Target: pyridoxamine 5'-phosphate oxidase N-terminal domain-containing protein, from Bacteria candidate phyla: MDQKVLEFLRKERVCSLTTLLKDGTPHSAAMHFSHLGSPLAFYFSADKAGSKCEDLLDGIPKKAAVVVGFSEEEWITLQMEGKIQVVSDPQAVAEIKKIHYVKNPSSKEFESDPGTIFLEFTPTWWRYTDFNINPPTIVSSKNG

Starting nanobody (VHH), numbered sequentially along the chain rather than by an antibody scheme: EVQLVESGGGLVQAGGSLRLSCVASGITISYNYMAWYRQPPGNERDWVATIYDETEDYADSVKGRFTVSRDNAKNTLYLQMNSLEPEDTATYYCWDLGYRIWGQGTLVTVSS

Backbone model:
């Protein structure tokens, strides 16, 4: 993954996450996120009773979208499409907590809540656009 | 086809040192979230050390004695183990979080 995209992700803490409800309705929420750069993956702490998790509790990857960067001051955005699922492996959850709570310390207040789960978003497509340059800089996962 | 292969285990006297290696093939591990775990005889796997990007973290029982590192040119993760104690006897495994891949393990035996 391009280093400028990784630097952008390190600075950003909030994204828009879109999931599908059981009836197919798109549901969007502002979320704190953490990430891995290799392989590219994104993590969210969520309440399993929340609407965004309505169709996720069977543990099957579902369609989702994520946008990072929607500030008019920065003019940089990352658009992503992919799959989201609940992380069920307790060992993976333990390690994801280390990443997520370092980046998002306020989320740690909910660590002991019995409804707290972690979601993993895996992009299948992404596009980074920097509009501060003319023509805009574009980096994409697009393959041929 | 994606593999992690540990080596460098063996028998060592208490107070001695060993360096374990974990060679990756089929993936590049330069910035991956990688960890060392160990499984003492008859027990569950315990977390030992983690490396992610430029950050390292250690279990309390090994702080100051063990060092995790990686060599990007060799696609290899290392665990330097110093001041070994009999309680360090275990099979040591490397693990990649993002790919969810374990190595096969390498046995370390520390004799008193």
């Amino acid at each position: 993954m391009d280093q400028k995209v990784l630097e952008f992700l390190r600075k950003e803490r909030v994204c828009s996450l879109t999931t599908l409800l059981k009836d197919g309705t798109p549901h969007s929420a502002a979320m704190h996120f953490s990430h891995l750069g290799s392989p590219l993956a994104f993590y969210f702490s969520a309440d399993k009773a929340g609407s965004k998790c309505e169709d996720l509790l069977d543990g099957i990857p579902k369609k989702a979208a994520v946008v990072v960067g929607f500030s008019e001051e920065e003019w940089i955005t990352l658009q992503m499409e992919g799959k989201i699922q609940v992380v069920s492996d307790p060992q993976a959850v333990a390690e994801i907590k280390k990443i997520h709570y370092v980046k998002n310390p306020s989320s740690k207040e909910f660590e002991s809540d019995p409804g707290t789960i972690f979601l993993e978003f895996t992009p299948t497509w992404w596009r980074y656009t920097d509009f501060n340059i003319n023509p805009p800089t574009i980096v994409s996962s697009k393959n041929g | 086809e994606v593999q992690l292969v540990e080596s460098g285990g063996g028998l060592v006297q208490a107070g001695g040192s060993l360096r374990l290696s974990c060679v990756a093939s089929g993936i590049t591990i330069s910035y991956n979230y990688m960890a060392w775990y160990r499984q003492p005889p008859g027990n569950e796997r315990d977390w030992v050390a983690t490396i992610y990007d430029e950050t390292e973290d250690y279990a309390d029982s090994v702080k100051g004695r063990f060092t995790v590192s990686r060599d990007n040119a060799k696609n290899t993760l290392y665990l330097q183990m110093n001041s070994l104690e009999p309680e360090d006897t275990a099979t040591y495994y490397c693990w990649d979080l993002g790919y969810r891949i374990w190595g096969q393990g390498t046995l370390v035996t520390v004799s008193s």

Nothing here was measured in a lab: every structure and every outcome is a computational prediction.

## Variant 1: Y99T

Y99T, in CDR3, ranks lower than the starting design, which serves as the template (the best design so far). The binder's Tyr99 rests against Pro39 in a target loop, whereas threonine only grazes it. Aromatic rings stack well on proline, and a short, branched side chain probably cannot offer the same surface.

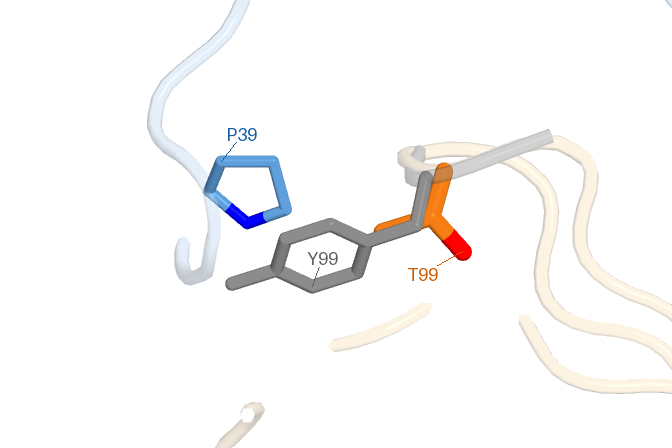
Y99T beside target Pro39, with the old side chain in gray, the new one in orange and the target's residues in blue. Throughout, dashed lines are the polar contacts of just the one model drawn; some don't hold up in repeat predictions, and the text doesn't count them.

## Variant 2: Y52N + L97Y

Y52N + L97Y is predicted to bind far worse than the template. In CDR2, Tyr52 hydrogen-bonds to the backbone of target His35 and lies against Leu36. In CDR3, Leu97 nestles among target Leu36 and the helix residues Ala92, Glu95 and Ile96.

The variant has no reliable modelled pose, so its contacts cannot be read. Asparagine may be too short to replace Tyr52, and tyrosine too bulky to replace Leu97, but the two effects cannot be separated.

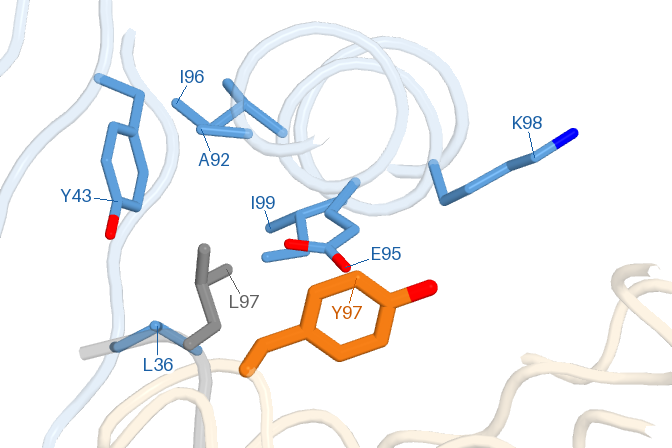
L97Y with target Leu36, Tyr43, Ala92, Glu95, Ile96, Lys98 and Ile99.

## Variant 3: Y99K

Y99K is strongly disfavored by the calculation. The template's ring against target Pro39 gives way to a flexible, positively charged chain, and the nanobody can no longer be placed with confidence. Proline offers lysine no charge to pair with. Losing the ring may be only part of the cost, since threonine is less damaging here.

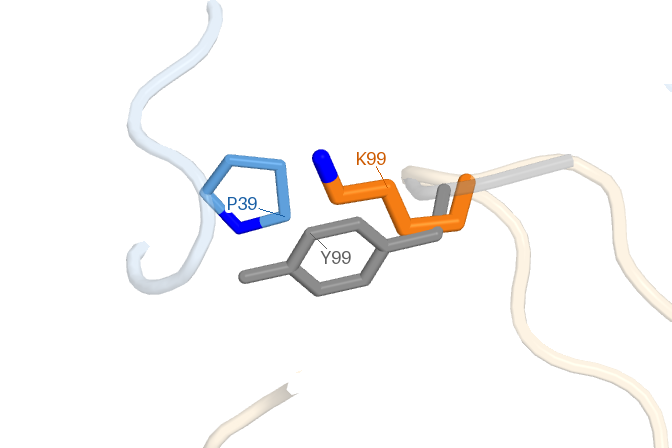
Y99K next to target Pro39.

## Variant 4: Y99N

With Y99N, the nanobody is less likely to bind, by the model. Asparagine merely brushes target Ser38 and Pro39, again suggesting that a small polar group is a poor substitute for the ring.

Contacts also shift elsewhere. The binder's Asn32 loses its hydrogen bond to Ser38, and its Tyr33 gives up both Leu36 and a hydrogen bond to Glu95 while picking up Lys98. A new hydrogen bond from the binder's Trp95 to target Glu95 apparently does not make up the difference.

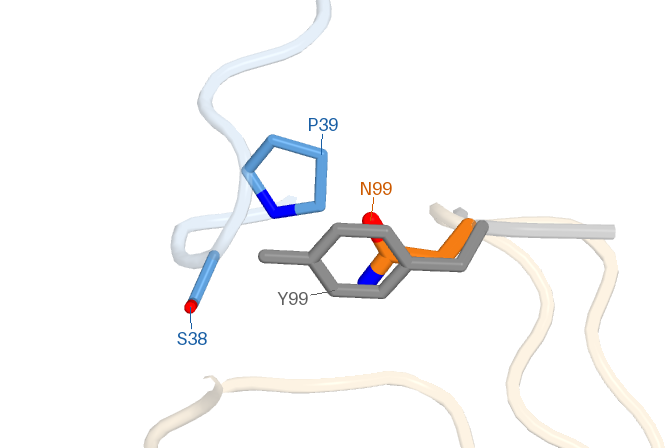
Y99N with target Ser38 and Pro39.

## Variant 5: Y33V

Y33V, in CDR1, ranks far higher and becomes the template. Tyr33 lies against target Leu36, Glu95 and Ile99 and hydrogen-bonds to Glu95. Valine keeps just the hydrophobic contact with Ile99, so the explanation probably lies in the surrounding residues.

The backbone of the binder's Thr28 now hydrogen-bonds to target Ser38, while Tyr31 settles against target Gly37 and bonds with it backbone to backbone. In exchange, Asn32 loses its original hydrogen bond and packing with Ser38, and framework Tyr37 loses a hydrogen bond to target Gln91. A plausible reading is that the large tyrosine holds CDR1 away from the target loop, and valine lets it sit closer.

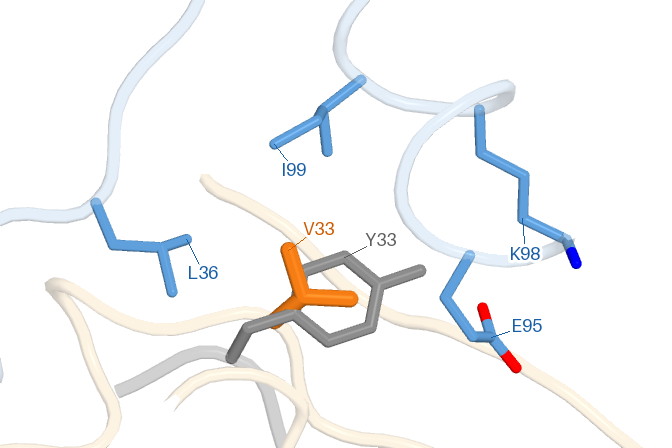
Y33V among target Leu36, Glu95, Lys98 and Ile99.

## Variant 6: A35G + L97H

A35G + L97H is predicted to weaken binding sharply relative to the new template. Ala35, in CDR1, makes only a glancing contact with target Glu95. Leu97 now touches target Tyr43 as well as Leu36, Ala92, Glu95 and Ile96.

No dependable pose emerges. Histidine would put a polar ring into a largely hydrophobic pocket, and glycine could loosen the nanobody's own backbone. Either or both may be responsible.

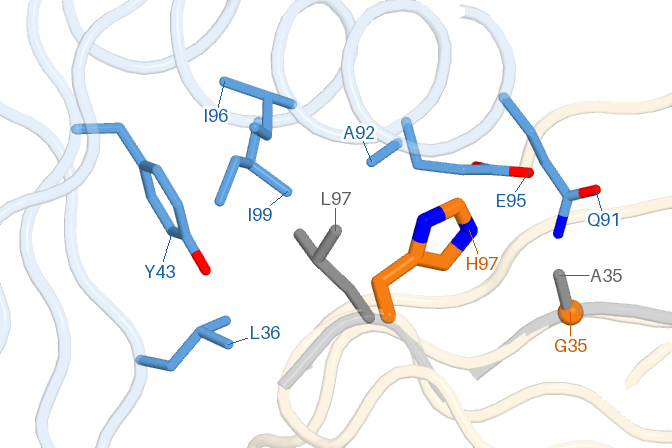
L97H + A35G, laid onto the template's pose, with target Leu36, Tyr43, Gln91, Ala92, Glu95, Ile96 and Ile99.

## Variant 7: L97F + G98I

L97F + G98I ranks far below the template. Both substitutions add bulk to CDR3, one at the pocket that holds Leu97 and the other where Gly98 skims target Leu36 and Pro39. The model finds no convincing arrangement for the complex. Phenylalanine may crowd the pocket, and isoleucine may restrict a turn that relies on glycine's flexibility, but this pair alone cannot distinguish the two.

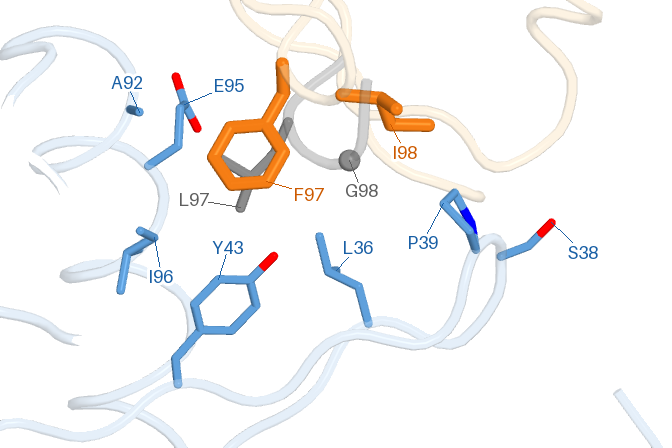
L97F + G98I with target Leu36, Ser38, Pro39, Tyr43, Ala92, Glu95 and Ile96.

## Variant 8: L97F

L97F on its own is also predicted to bind far worse. Even with Gly98 intact, the pose is uncertain, so this substitution is enough to cause a large loss. Phenylalanine is hydrophobic like leucine, which points to shape as the problem. The space between target Leu36, Tyr43 and the helix seems to suit a branched aliphatic side chain better than a larger, flat ring.

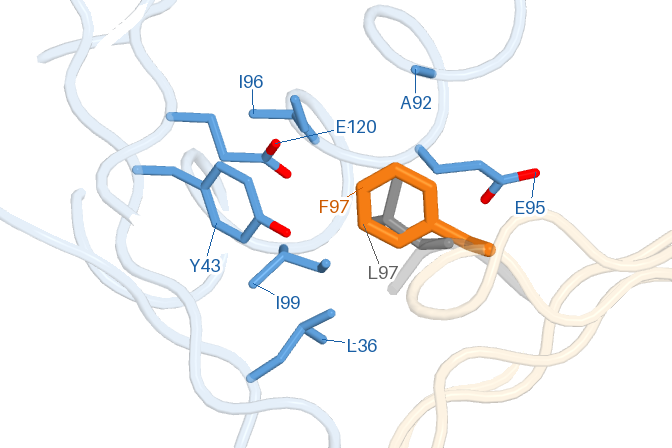
L97F with target Leu36, Tyr43, Ala92, Glu95, Ile96, Ile99 and Glu120.

## Variant 9: N32H

The calculation strongly disfavors N32H, in CDR1. In the template, Asn32 hydrogen-bonds to the backbone of target Ser38. Histidine keeps that bond and adds packing and further hydrogen bonding to Ser38, while the binder's Tyr37 regains its bond to Gln91.

However, Thr28 loses its backbone bond to Ser38, and Tyr31 loses both its packing and its backbone bond with Gly37. These are the very contacts that appear with Y33V. The larger side chain probably displaces CDR1, and the way the whole loop sits seems to matter more than the contacts of one residue.

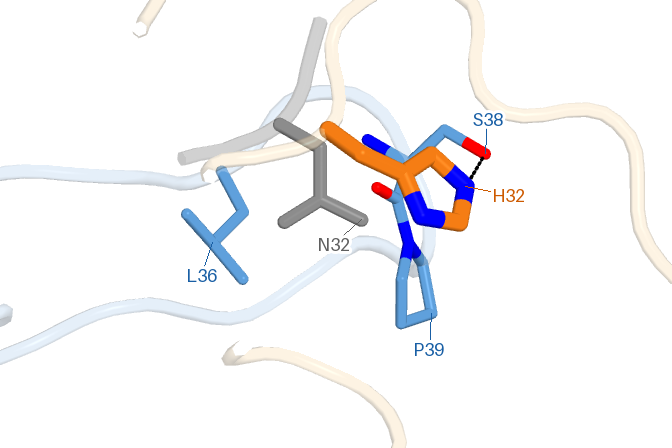
N32H beside target Leu36, Ser38 and Pro39.

## Variant 10: D53E

D53E, in CDR2, is predicted to strengthen binding and is carried forward with Y33V. Asp53 forms a salt bridge with target Arg10 in the starting design, but has no consistent target contact in the current template. Glutamate restores the bridge and also lies against the arginine. The charge is the same, so the gain likely comes from the reach of one extra methylene group.

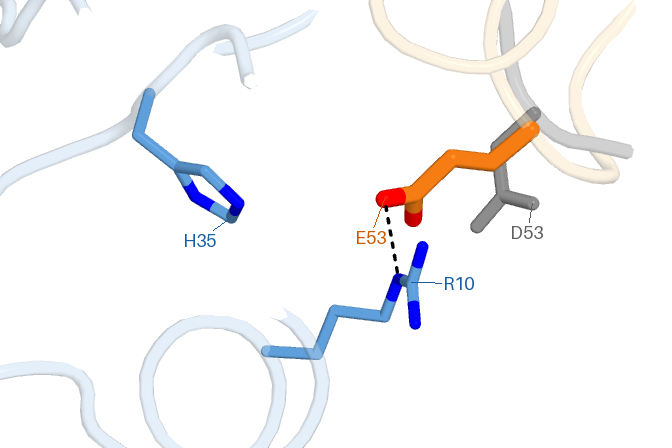
D53E with target Arg10 and His35.

## Variant 11: Y31L + T55Q

Y31L + T55Q ranks higher, and both substitutions join the template. By this stage Tyr31 touches target Leu6, Gly37 and Ser38, and its backbone bonds to those of Gly37 and Ser38. Leucine preserves all of this, so these contacts do not require an aromatic ring.

In CDR2, Thr55 scarcely reaches target Val102. The longer glutamine lies against it and hydrogen-bonds to the backbone of Lys98, extending the interface along the helix. The visible new contacts are at position 55, but neither substitution is tested alone, so the gain belongs to the pair.

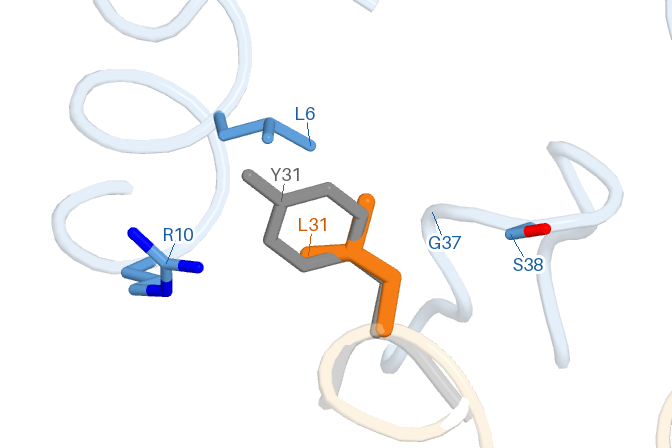
Y31L with target Leu6, Arg10, Gly37 and Ser38.

## Variant 12: T28D + Y52L

T28D + Y52L makes the nanobody much less likely to bind, by the model. Asp28 retains the backbone hydrogen bond that Thr28 makes to target Ser38. Leu52 keeps the contact of Tyr52 with target Ile99, but loses Leu36 and, lacking a hydroxyl, the bond to the His35 backbone.

Nearby, the binder's Gln55 and Asp57 both let go of target Lys98. Thr50 gains a hydrogen bond to that lysine and Leu97 gains contact with Glu95, evidently without compensating. The losses suggest that Tyr52 anchors CDR2, although a cost from the new charge at position 28 cannot be excluded.

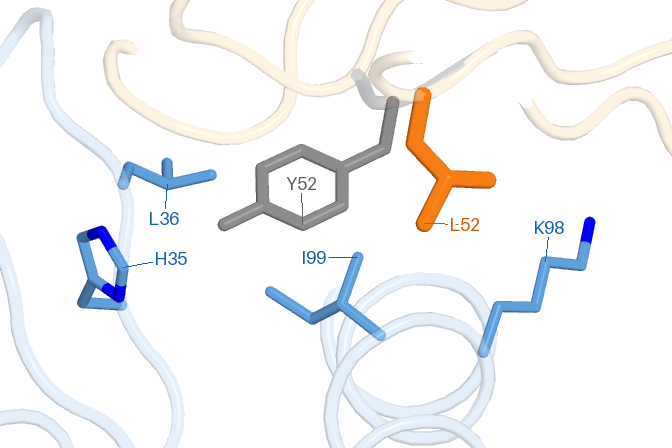
Y52L with target His35, Leu36, Lys98 and Ile99.

## Variant 13: Y99F

Y99F ranks about level with the template, which keeps its tyrosine. Phenylalanine rests on target Pro39 just as tyrosine does. Set beside the lower rankings for threonine, asparagine and lysine on the starting design, this suggests that the ring matters here and the hydroxyl is dispensable.

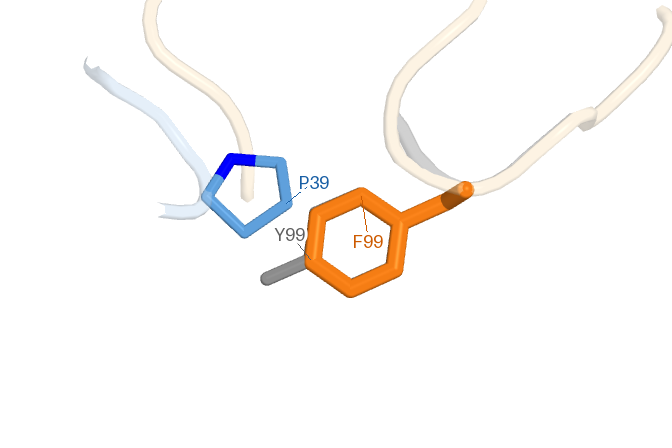
Y99F against target Pro39.

## Variant 14: T50R

T50R, in CDR2, is predicted to bind worse. Thr50 hydrogen-bonds to target Glu95 and touches Lys98. Arginine lies against both and forms a salt bridge with Glu95, but also brings its positive charge close to Lys98. The binder's Asp57 loses contact with that lysine, while Leu97 gains contact with Glu95.

Repulsion and crowding may outweigh the new bridge. With opposite charges so close together on the target helix, a small neutral hydrogen-bonding group appears to be the better partner.

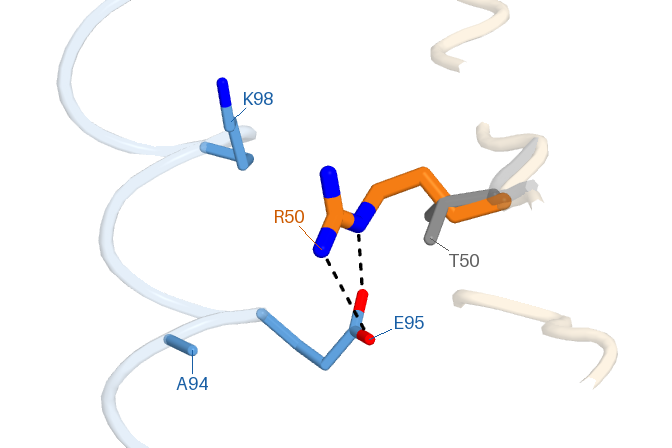
T50R with target Ala94, Glu95 and Lys98.

## Variant 15: T50F + L97Q

T50F + L97Q ranks far lower and leaves the template unchanged. No trustworthy pose is found. Phenylalanine cannot make the hydrogen bond from Thr50 to target Glu95, and glutamine would put a polar amide where Leu97 meets target Leu36, Tyr43, Ala92 and Ile96. Both are plausible liabilities, and their shares are unknown.

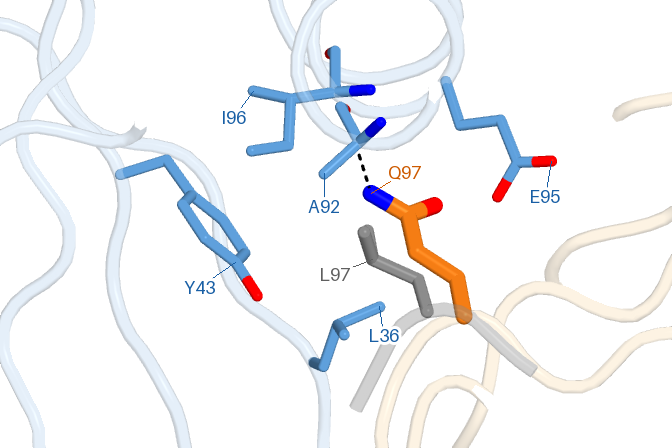
L97Q with target Leu36, Tyr43, Ala92, Glu95 and Ile96.

## The resulting design

The best design overall is variant 11, which carries Y31L + Y33V + D53E + T55Q. It ranks far above the starting nanobody, and its interface is predicted with confidence.

Final sequence: EVQLVESGGGLVQAGGSLRLSCVASGITISLNVMAWYRQPPGNERDWVATIYEEQEDYADSVKGRFTVSRDNAKNTLYLQMNSLEPEDTATYYCWDLGYRIWGQGTLVTVSS

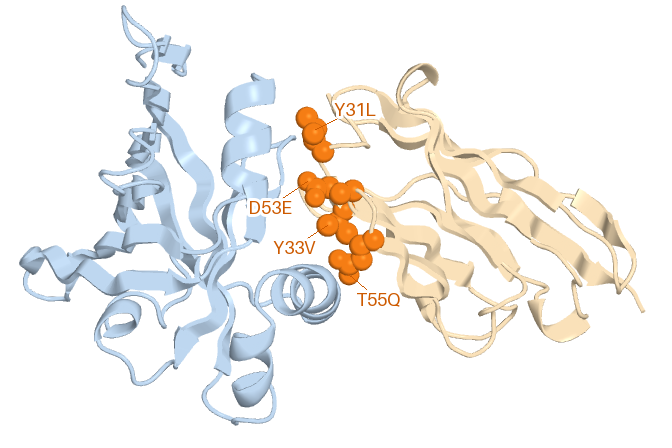
The whole final complex, with the target in pale blue, the binder in pale orange and the side chains that differ from the start as orange spheres.

## What this target wants from a binder

The predictions favor a CDR1 that lies close along the target's Gly37–Ser38 loop, held by backbone hydrogen bonds from binder positions 28 and 31. They prefer a small hydrophobic valine at 33, which meets target Leu36 and Ile99 in the final model, and asparagine over histidine at 32. Leucine or tyrosine can supply the contacts at 31.

In CDR3, they favor leucine at 97, in the pocket formed by target Leu36, Tyr43, Ala92 and Ile96. Every variant that replaces it ranks far lower, though only phenylalanine is tested alone. Position 99 does best with an aromatic ring against target Pro39.

In CDR2, the calculation prefers a glutamate at 53 to reach target Arg10 and a small neutral threonine at 50, between Glu95 and Lys98. Paired substitutions give weaker support for Tyr52 reaching the His35 backbone and for Gln55 beside Lys98 and Val102.

The final model also places the binder's Tyr37, Trp47, Asp57, Trp95 and Trp102 along the target helix from Gln91 to Lys98, and bridges its Arg100 to target Glu120. These positions are never varied, so their preferences remain untested.

The predictions argue against extra bulk at 32, 33 or 97, small polar or positive side chains at 99, and an arginine at 50 beside target Lys98. They also caution against gaining a local hydrogen bond or salt bridge at the expense of neighboring contacts, above all those between CDR1 and the target loop.